# Seminar walk-through: a nanobody against a C-GCAxxG-C-C family protein

The target is a C-GCAxxG-C-C family protein from Methanomassiliicoccales, with this sequence: MLSEKDVDRLFDMGFDCSQIVFGEFAERFGLKKEDAYRIAGCFGIGMAQDGVCGAVSGGMMALGLAFGNDAPGDLSKKDALFKMRDELVKEFKIRNADVNCPELLGQKIYTLEDLMLTRPTGIYKDCPKYCIDVIEIVEKMLH

The starting binder is a nanobody, numbered here straight along its chain: DVQLVESGGGLVQPGGSLRLSCAASESLFGIWLMAWYRQGPGEQRELVAVIALDGTAVYADSVKGRFTISRDNAKNMVYLLMSNLRPEDTAVYYCNRIEDGPWGQGTQVTVSS

Computed backbone of the complex, before any changes:
Amino acid sequence: MLSEKDVDRLFDMGFDCSQIVFGEFAERFGLKKEDAYRIAGCFGIGMAQDGVCGAVSGGMMALGLAFGNDAPGDLSKKDALFKMRDELVKEFKIRNADVNCPELLGQKIYTLEDLMLTRPTGIYKDCPKYCIDVIEIVEKMLH
Amino acid sequence: DVQLVESGGGLVQPGGSLRLSCAASESLFGIWLMAWYRQGPGEQRELVAVIALDGTAVYADSVKGRFTISRDNAKNMVYLLMSNLRPEDTAVYYCNRIEDGPWGQGTQVTVSS
């Protein structure tokens, strides 16, 4: 499993939390890691809309890939998926108190310039932890 | 870890110019964002400028229009061209990929009135 240092290295390479988390699960469920990165690419930094932490959205994509309903009318599978999503959010909040990016960072981030100016300032210091937390929570659900 | 060596500092009069250099021990092609920071006497280290791999750069308001960050990825070098220097620019200047270190020794810039 990735360490926090491994996650920091991926951040240095230009990946965000959603790509890192989703990419860890992709190949187990038949999706190439590169395709997972492309799919997850716009979901980091609260989707630039003060939204959910990219680590959490990456985890939700992993749950969808692993367990999501993919046939018309498969409502029991959809219900099970929503329960897993809700459990992910619940467990993340226990560890980290919130799921929304501005609450976790203490700052609203909208543009690439905002990200470039803030990324070196230390407000993202816990983002590797958030990625690891989500990976651990999802791993537990797979077991 | 990336090892970083800053150089090019010195004593300069107000209105003068200096070019700082930062030599990295690893390939800069694998590092999306590089930054220059500074720390004045008794102050916290503050961000000065950031440059992305493709050359897109952003600056702190206090240096905008006077400083230019650049990077030479093939030579593993990051530069800071400082123009129209002011006494308040006096600081130890550091480069890094992230604020949490490790940090180099830095290079002292002193703007003497």

Every structure and every binding effect described here is inferred by computation; none has been observed in an experiment.

1. We begin with a pair of substitutions, Ala35→Glu and Tyr59→Leu. Ala35, in the binder's first CDR, packs against the target's Pro120. Tyr59, in the second CDR, only grazes the target's Leu117. Swapping in both is predicted to leave a much weaker binder of the target. The model no longer settles on a placement for the binder, so there are no new contacts to read. A likely reason is that Glu35 puts a larger, charged side chain where a small nonpolar one met a proline. The pair is dropped, and the starting design remains the parent, our reference for the next step.

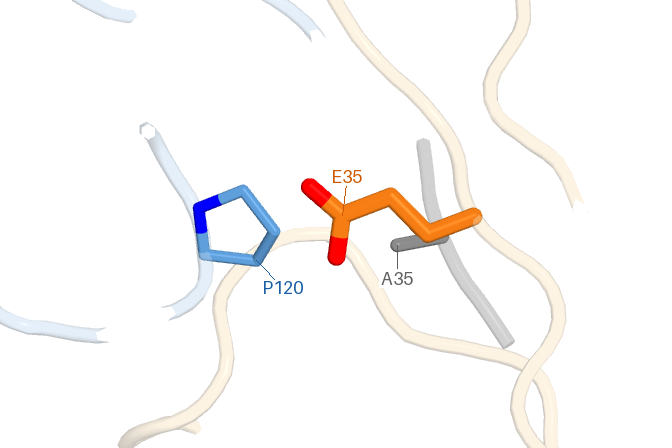
Close-up of Ala35→Glu near the target's Pro120, with the old side chain in gray, the new one in orange and target residues in blue. Throughout, dashed lines are the polar contacts of just the one model drawn; the text goes by what most predictions agree on, which may be fewer bonds.

2. Next come Val50→Leu and Tyr59→Lys, both in the second CDR. Val50 packs against the target's Met116 and Pro120, while Tyr59 has its slight contact with Leu117. Together, the model says, these substitutions weaken binding badly. Again no reliable placement emerges. Leucine is bulkier than valine, which may not suit a spot already packed on two target residues, but the pair doesn't tell us which change does the harm. The parent is unchanged.

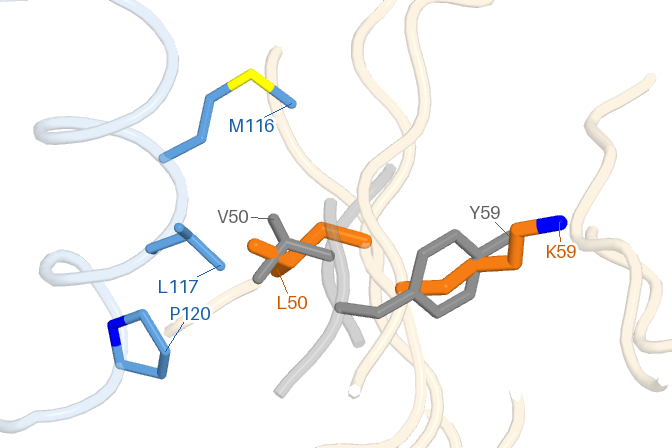
Close-up of Val50→Leu and Tyr59→Lys, with the target's Met116, Leu117 and Pro120.

3. Now Leu33→Ser in the first CDR, with Ala52→Met in the second. Leu33 packs on the target's Met116 and Arg119; Ala52 lightly touches Met116. For binding to the target, the pair is computed to be highly detrimental. The binder's position is lost in the model. Serine is smaller and more polar than leucine, so it probably gives up nonpolar contact, though Met52 may share the blame. We keep the same parent.

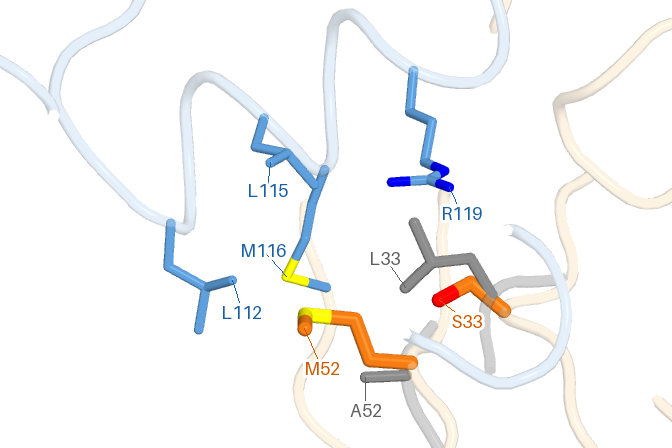
Close-up of Leu33→Ser and Ala52→Met, laid onto the earlier design's pose, with the target's Leu112, Leu115, Met116 and Arg119.

4. This step joins Val50→Ile to Glu99→Val. Val50 sits on Met116 and Pro120 as before. Glu99, in the third CDR, does more: its backbone hydrogen-bonds with the backbone of the target's Pro120, its side chain hydrogen-bonds to the backbone of Gly122, and it packs on Thr121. The two substitutions are predicted to render the binder less potent at binding the target. No dependable pose is left to examine. One plausible cause is that valine's nonpolar side chain cannot replace glutamate's hydrogen bond to Gly122. The parent stays.

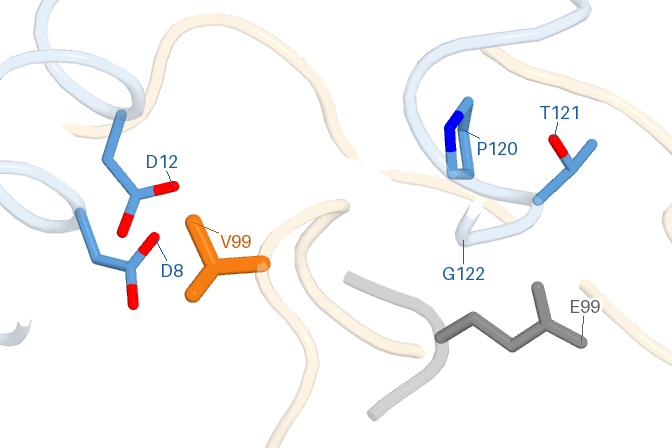
Close-up of Glu99→Val, laid onto the earlier design's pose, with the target's Asp8, Asp12, Pro120, Thr121 and Gly122.

5. Ile31→Val and Ala52→Lys are tried together. Ile31, in the first CDR, brushes the target's Asp12, and Ala52 brushes Met116. The computed entry for this pair lists its effect on binding as strongly unfavorable. The model cannot place the binder with confidence. Lys52 is much longer than alanine, so crowding near Met116 is a reasonable guess, but the two changes are not separated. Neither is carried forward.

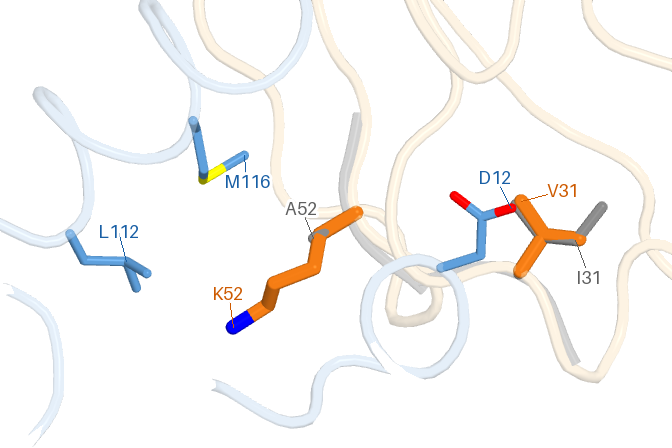
Close-up of Ile31→Val and Ala52→Lys, with the target's Asp12, Leu112 and Met116.

6. Val50→Leu returns, this time beside Gly30→Asp. Gly30, in the first CDR, makes slight contact with the target's Asp12 and Met13; Val50 packs on Met116 and Pro120. Swapping in this pair is expected to leave a weaker binder of the target. Once more, the pose is too uncertain to give contacts. Asp30 would bring a negative charge near the target's own Asp12, which may repel it, but Leu50 could also contribute. The parent is still the starting design.

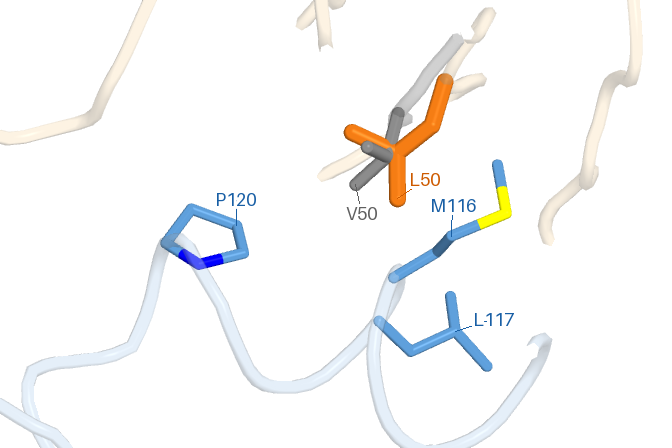
Close-up of Val50→Leu, with the target's Met116, Leu117 and Pro120.

7. Here is a single substitution, Ile98→Asn, in the third CDR. Ile98 does little more than touch the target's Pro120. The change improves binding, according to the prediction. Asn98 now packs against Pro120, and that fuller contact is a likely part of the gain, even though asparagine is the more polar residue. Asn98 is carried forward, and this design becomes the parent.

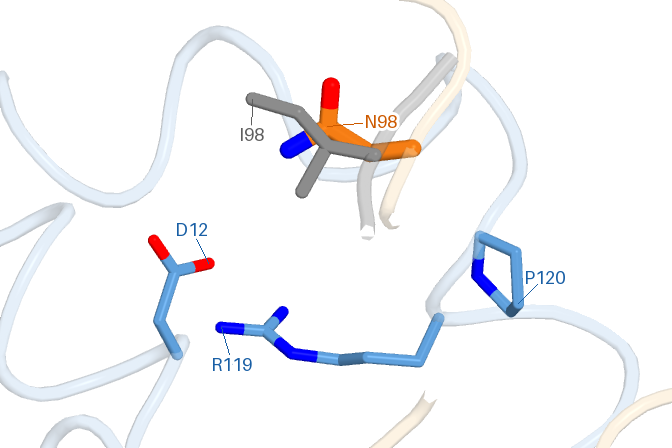
Close-up of Ile98→Asn, with the target's Asp12, Arg119 and Pro120.

8. With Asn98 in place, we add Thr56→Arg and Arg97→Lys. Thr56, in the second CDR, packs on the target's Met116. Arg97, in the third, packs on Asp12 and forms a salt bridge with it. For binding to the target, the pair is predicted to be beneficial. Arg56 still packs on Met116, and Lys97 keeps both the packing and the salt bridge. Since the kinds of contact are the same as before, they don't explain the gain or assign it to either residue. Both substitutions enter the new parent.

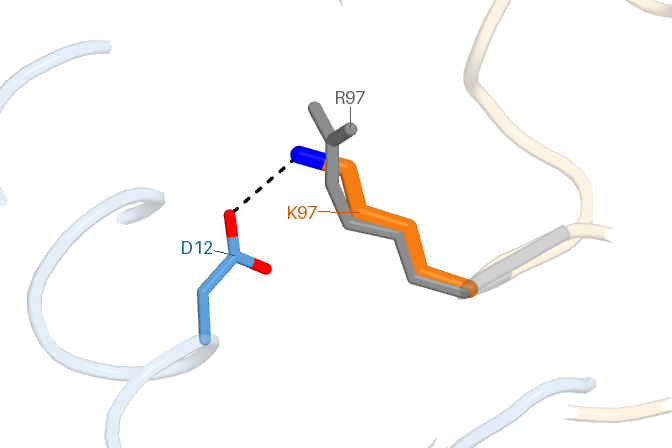
Close-up of Arg97→Lys, with the target's Asp12.

9. Two positions now go back to their starting residues: Lys97→Arg and Asn98→Ile. In the parent, Lys97 packs on and salt-bridges Asp12, and Asn98 packs on Pro120. This double substitution is computed to render the binder less potent at binding the target. Arg97 holds the salt bridge but loses the packing, while Ile98 only skims Arg119 and Pro120. The thinner contact at Pro120 fits what we saw in step 7, though the loss may not all come from there. The parent keeps Lys97 and Asn98.

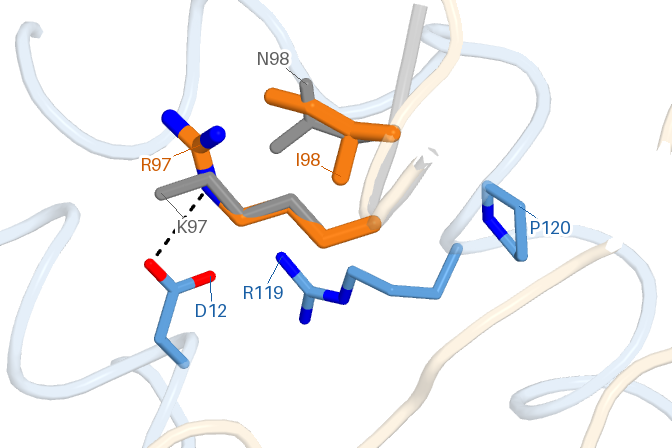
Close-up of Lys97→Arg and Asn98→Ile, with the target's Asp12, Arg119 and Pro120.

10. Arg56→Phe stands alone. Arg56 packs on the target's Met116. The modelled entry lists the effect on binding as unfavorable. Phe56 packs on Met116 too, so the contacts alone do not account for the result. What plainly disappears is arginine's positive charge, and that may matter here. Arg56 stays in the parent.

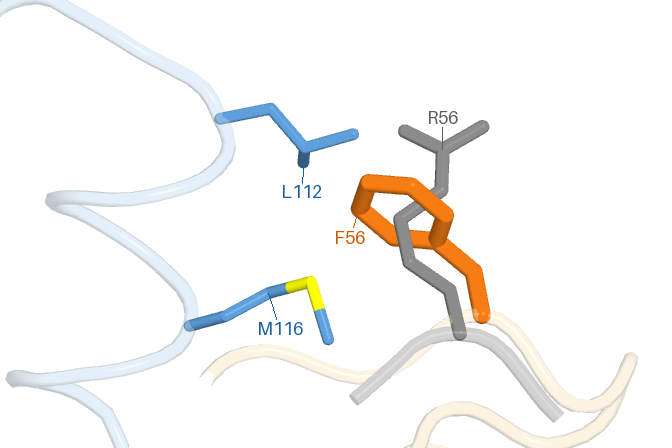
Close-up of Arg56→Phe, with the target's Leu112 and Met116.

11. Val50→Trp is paired with Glu99→Tyr. Val50 packs on Met116 and Pro120; Glu99 holds Pro120 through its backbone, Gly122 through its side chain, and packs on Thr121. Swapping in both is predicted to leave a far weaker binder of the target. The model finds no trustworthy placement. Tryptophan is much larger than valine and may simply not fit, but Tyr99 could be equally responsible. The parent is retained.

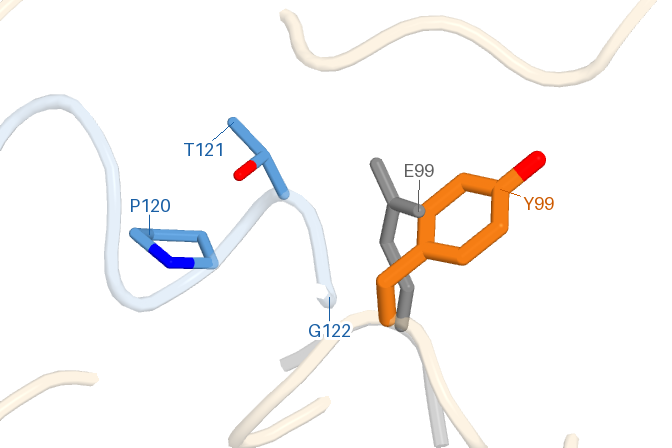
Close-up of Glu99→Tyr, with the target's Pro120, Thr121 and Gly122.

12. Another single substitution: Lys97→Ser. Lys97 packs on the target's Asp12 and makes a salt bridge with it. The change weakens binding severely in the prediction. Ser97 merely touches Pro120, and neighboring Asn98 loses its packing there as well. Serine carries no charge, so it cannot form the salt bridge with Asp12, which is the likely heart of the problem. Lys97 remains.

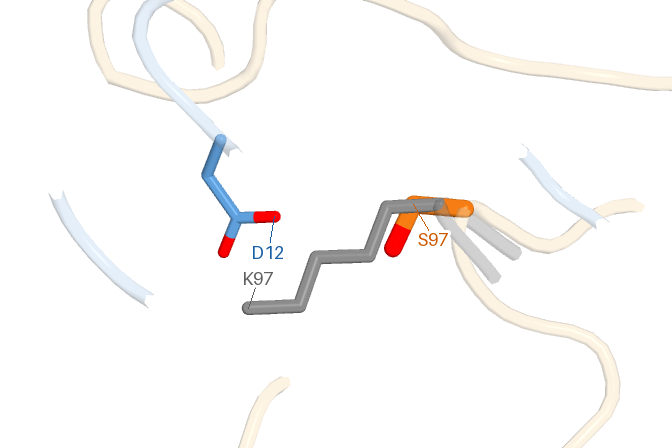
Close-up of Lys97→Ser, with the target's Asp12.

13. Gly30→Lys revisits the first CDR. Gly30 has only slight contact with the target's Asp12 and Met13. For binding to the target, this substitution is computed to be about neutral. Lys30 touches the same two residues just as lightly. Its positive charge apparently finds no firm partner, which would fit the small effect. The substitution is not adopted, and Gly30 stays.

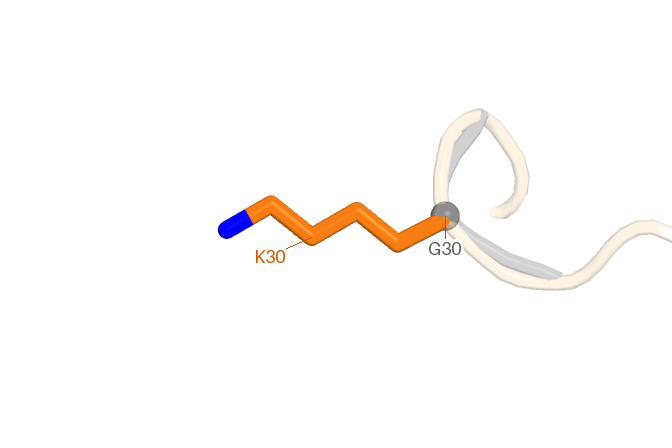
Close-up of Gly30→Lys, where no target residue is close enough to be drawn.

14. Trp32→Leu, in the first CDR, comes with Glu99→Asn. Trp32 hydrogen-bonds through its backbone with the backbone of Asp12, and through its side chain to the backbone of Phe11; it also packs on Asp12, Met13, Gly14, Leu112 and Leu115. Glu99 has its familiar contacts with Pro120, Thr121 and Gly122. The pair is expected to render the binder far less potent at binding the target. Leu32 keeps the backbone bond but packs only on Gly14. Asn99 keeps its backbone bond and the Thr121 packing, while its side chain bonds to the backbone of Thr121 instead of Gly122. Asn98 also loses Pro120. The loss of the large aromatic surface is a probable factor, not an isolated one. The parent holds.

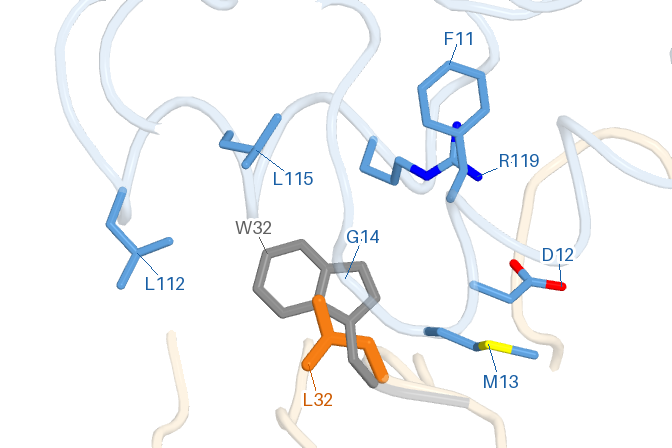
Close-up of Trp32→Leu, with the target's Phe11, Asp12, Met13, Gly14, Leu112, Leu115 and Arg119.

15. Leu33→Met is combined with Asp100→Glu. Leu33 packs on Met116 and Arg119; Asp100, in the third CDR, slightly touches the target's Lys125. The predicted entry for the pair reads unfavorable for binding. Met33 packs on the same two residues. Glu100 packs on Lys125 but also lies close to the target's Asp8, and those like charges may repel. Neither substitution is kept.

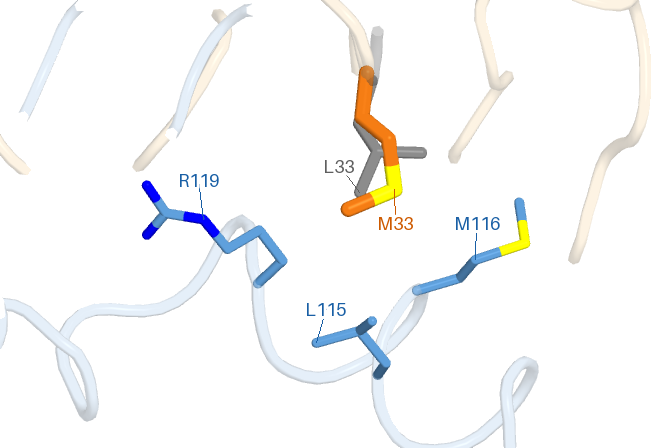
Close-up of Leu33→Met, with the target's Leu115, Met116 and Arg119.

16. Phe29→Ser and Ile51→Val, from the first and second CDRs, involve residues with no steady contact with the target. Swapping them in is predicted to leave a stronger binder of the target. The new residues make no steady contact either. The one visible gain is nearby, where Ile31 now packs on Asp12. That may help, but the contacts don't show how it arises or which substitution matters. Both go into the new parent.

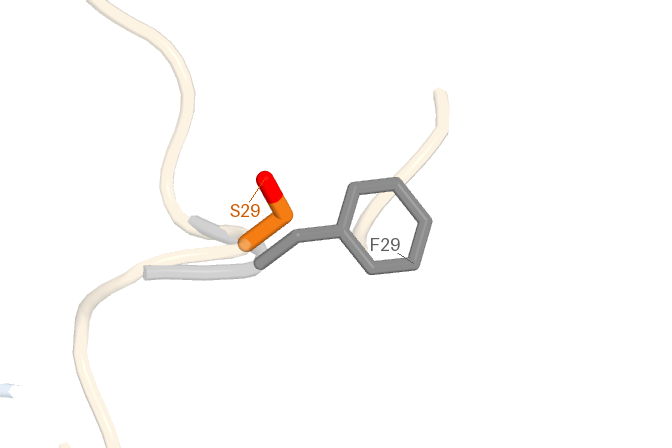
Close-up of Phe29→Ser, where no target residue is close enough to be drawn.

17. Leu33→Phe joins Glu99→Asp. Leu33 packs on Met116 and Arg119, and Glu99 again contacts Pro120, Thr121 and Gly122. Together they weaken binding greatly, by the model's reckoning. Phe33 keeps both of its partners. Asp99 keeps the backbone bond and the Thr121 packing but loses the side-chain bond to Gly122, perhaps because aspartate is shorter. Trp32 also stops packing on Met13 and Leu112. The parent is unchanged.

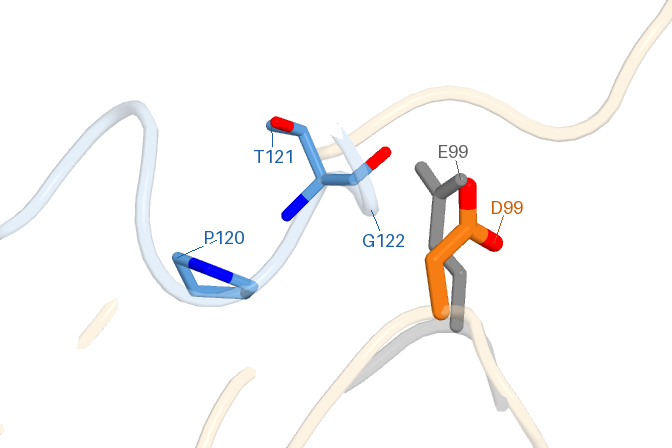
Close-up of Glu99→Asp, with the target's Pro120, Thr121 and Gly122.

18. Finally, Ile31→Phe with Leu33→Phe. Ile31 packs on Asp12, and Leu33 on Met116 and Arg119. For binding to the target, the pair is predicted to be strongly detrimental. Yet Phe31 still packs on Asp12, Phe33 adds Leu115 to its partners, and Lys97 gains a salt bridge with Asp8. Trp32, however, loses Leu112. Two larger aromatic rings side by side may disturb the fit, but the contacts give no clear answer. Both are set aside.

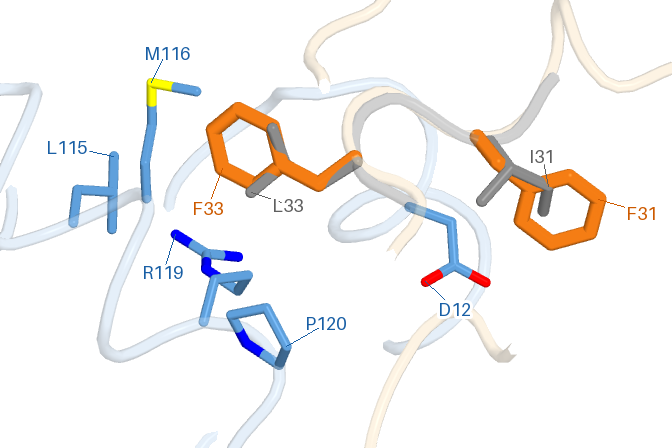
Close-up of Leu33→Phe and Ile31→Phe, with the target's Asp12, Leu115, Met116, Arg119 and Pro120.

The overall best is therefore the parent from step 16, carrying Ser29, Val51, Arg56, Lys97 and Asn98: DVQLVESGGGLVQPGGSLRLSCAASESLSGIWLMAWYRQGPGEQRELVAVVALDGRAVYADSVKGRFTISRDNAKNMVYLLMSNLRPEDTAVYYCNKNEDGPWGQGTQVTVSS

It is predicted to bind far more strongly than the starting design.

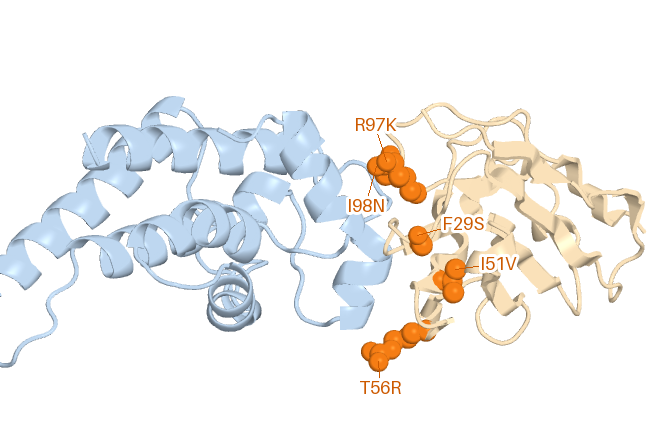
The whole final complex, with the target in pale blue, the binder in pale orange and the side chains that differ from the start as orange spheres.

What does this target want from a binder? At position 97, the predictions favor a positive charge facing the target's Asp12; serine alone costs a great deal, while lysine and arginine both make the salt bridge. At 98, they favor asparagine packed on Pro120 over isoleucine. At 56, they favor arginine over phenylalanine beside Met116, for reasons the contacts leave open.

Other lessons rest on paired changes and deserve more caution. The predictions favor keeping Trp32 as a broad aromatic contact, Leu33 against Met116 and Arg119, and compact Val50 against Met116 and Pro120. They also favor Glu99, whose side chain reaches the backbone of Gly122; every pair that replaces it does worse. Small Ala35 and Ala52 look best left alone, since the pairs that enlarge them fail. Position 30 tolerates lysine without benefit, while a negative charge there, near Asp12, is suspect. Ser29 and Val51 help as a pair, without a contact that explains why.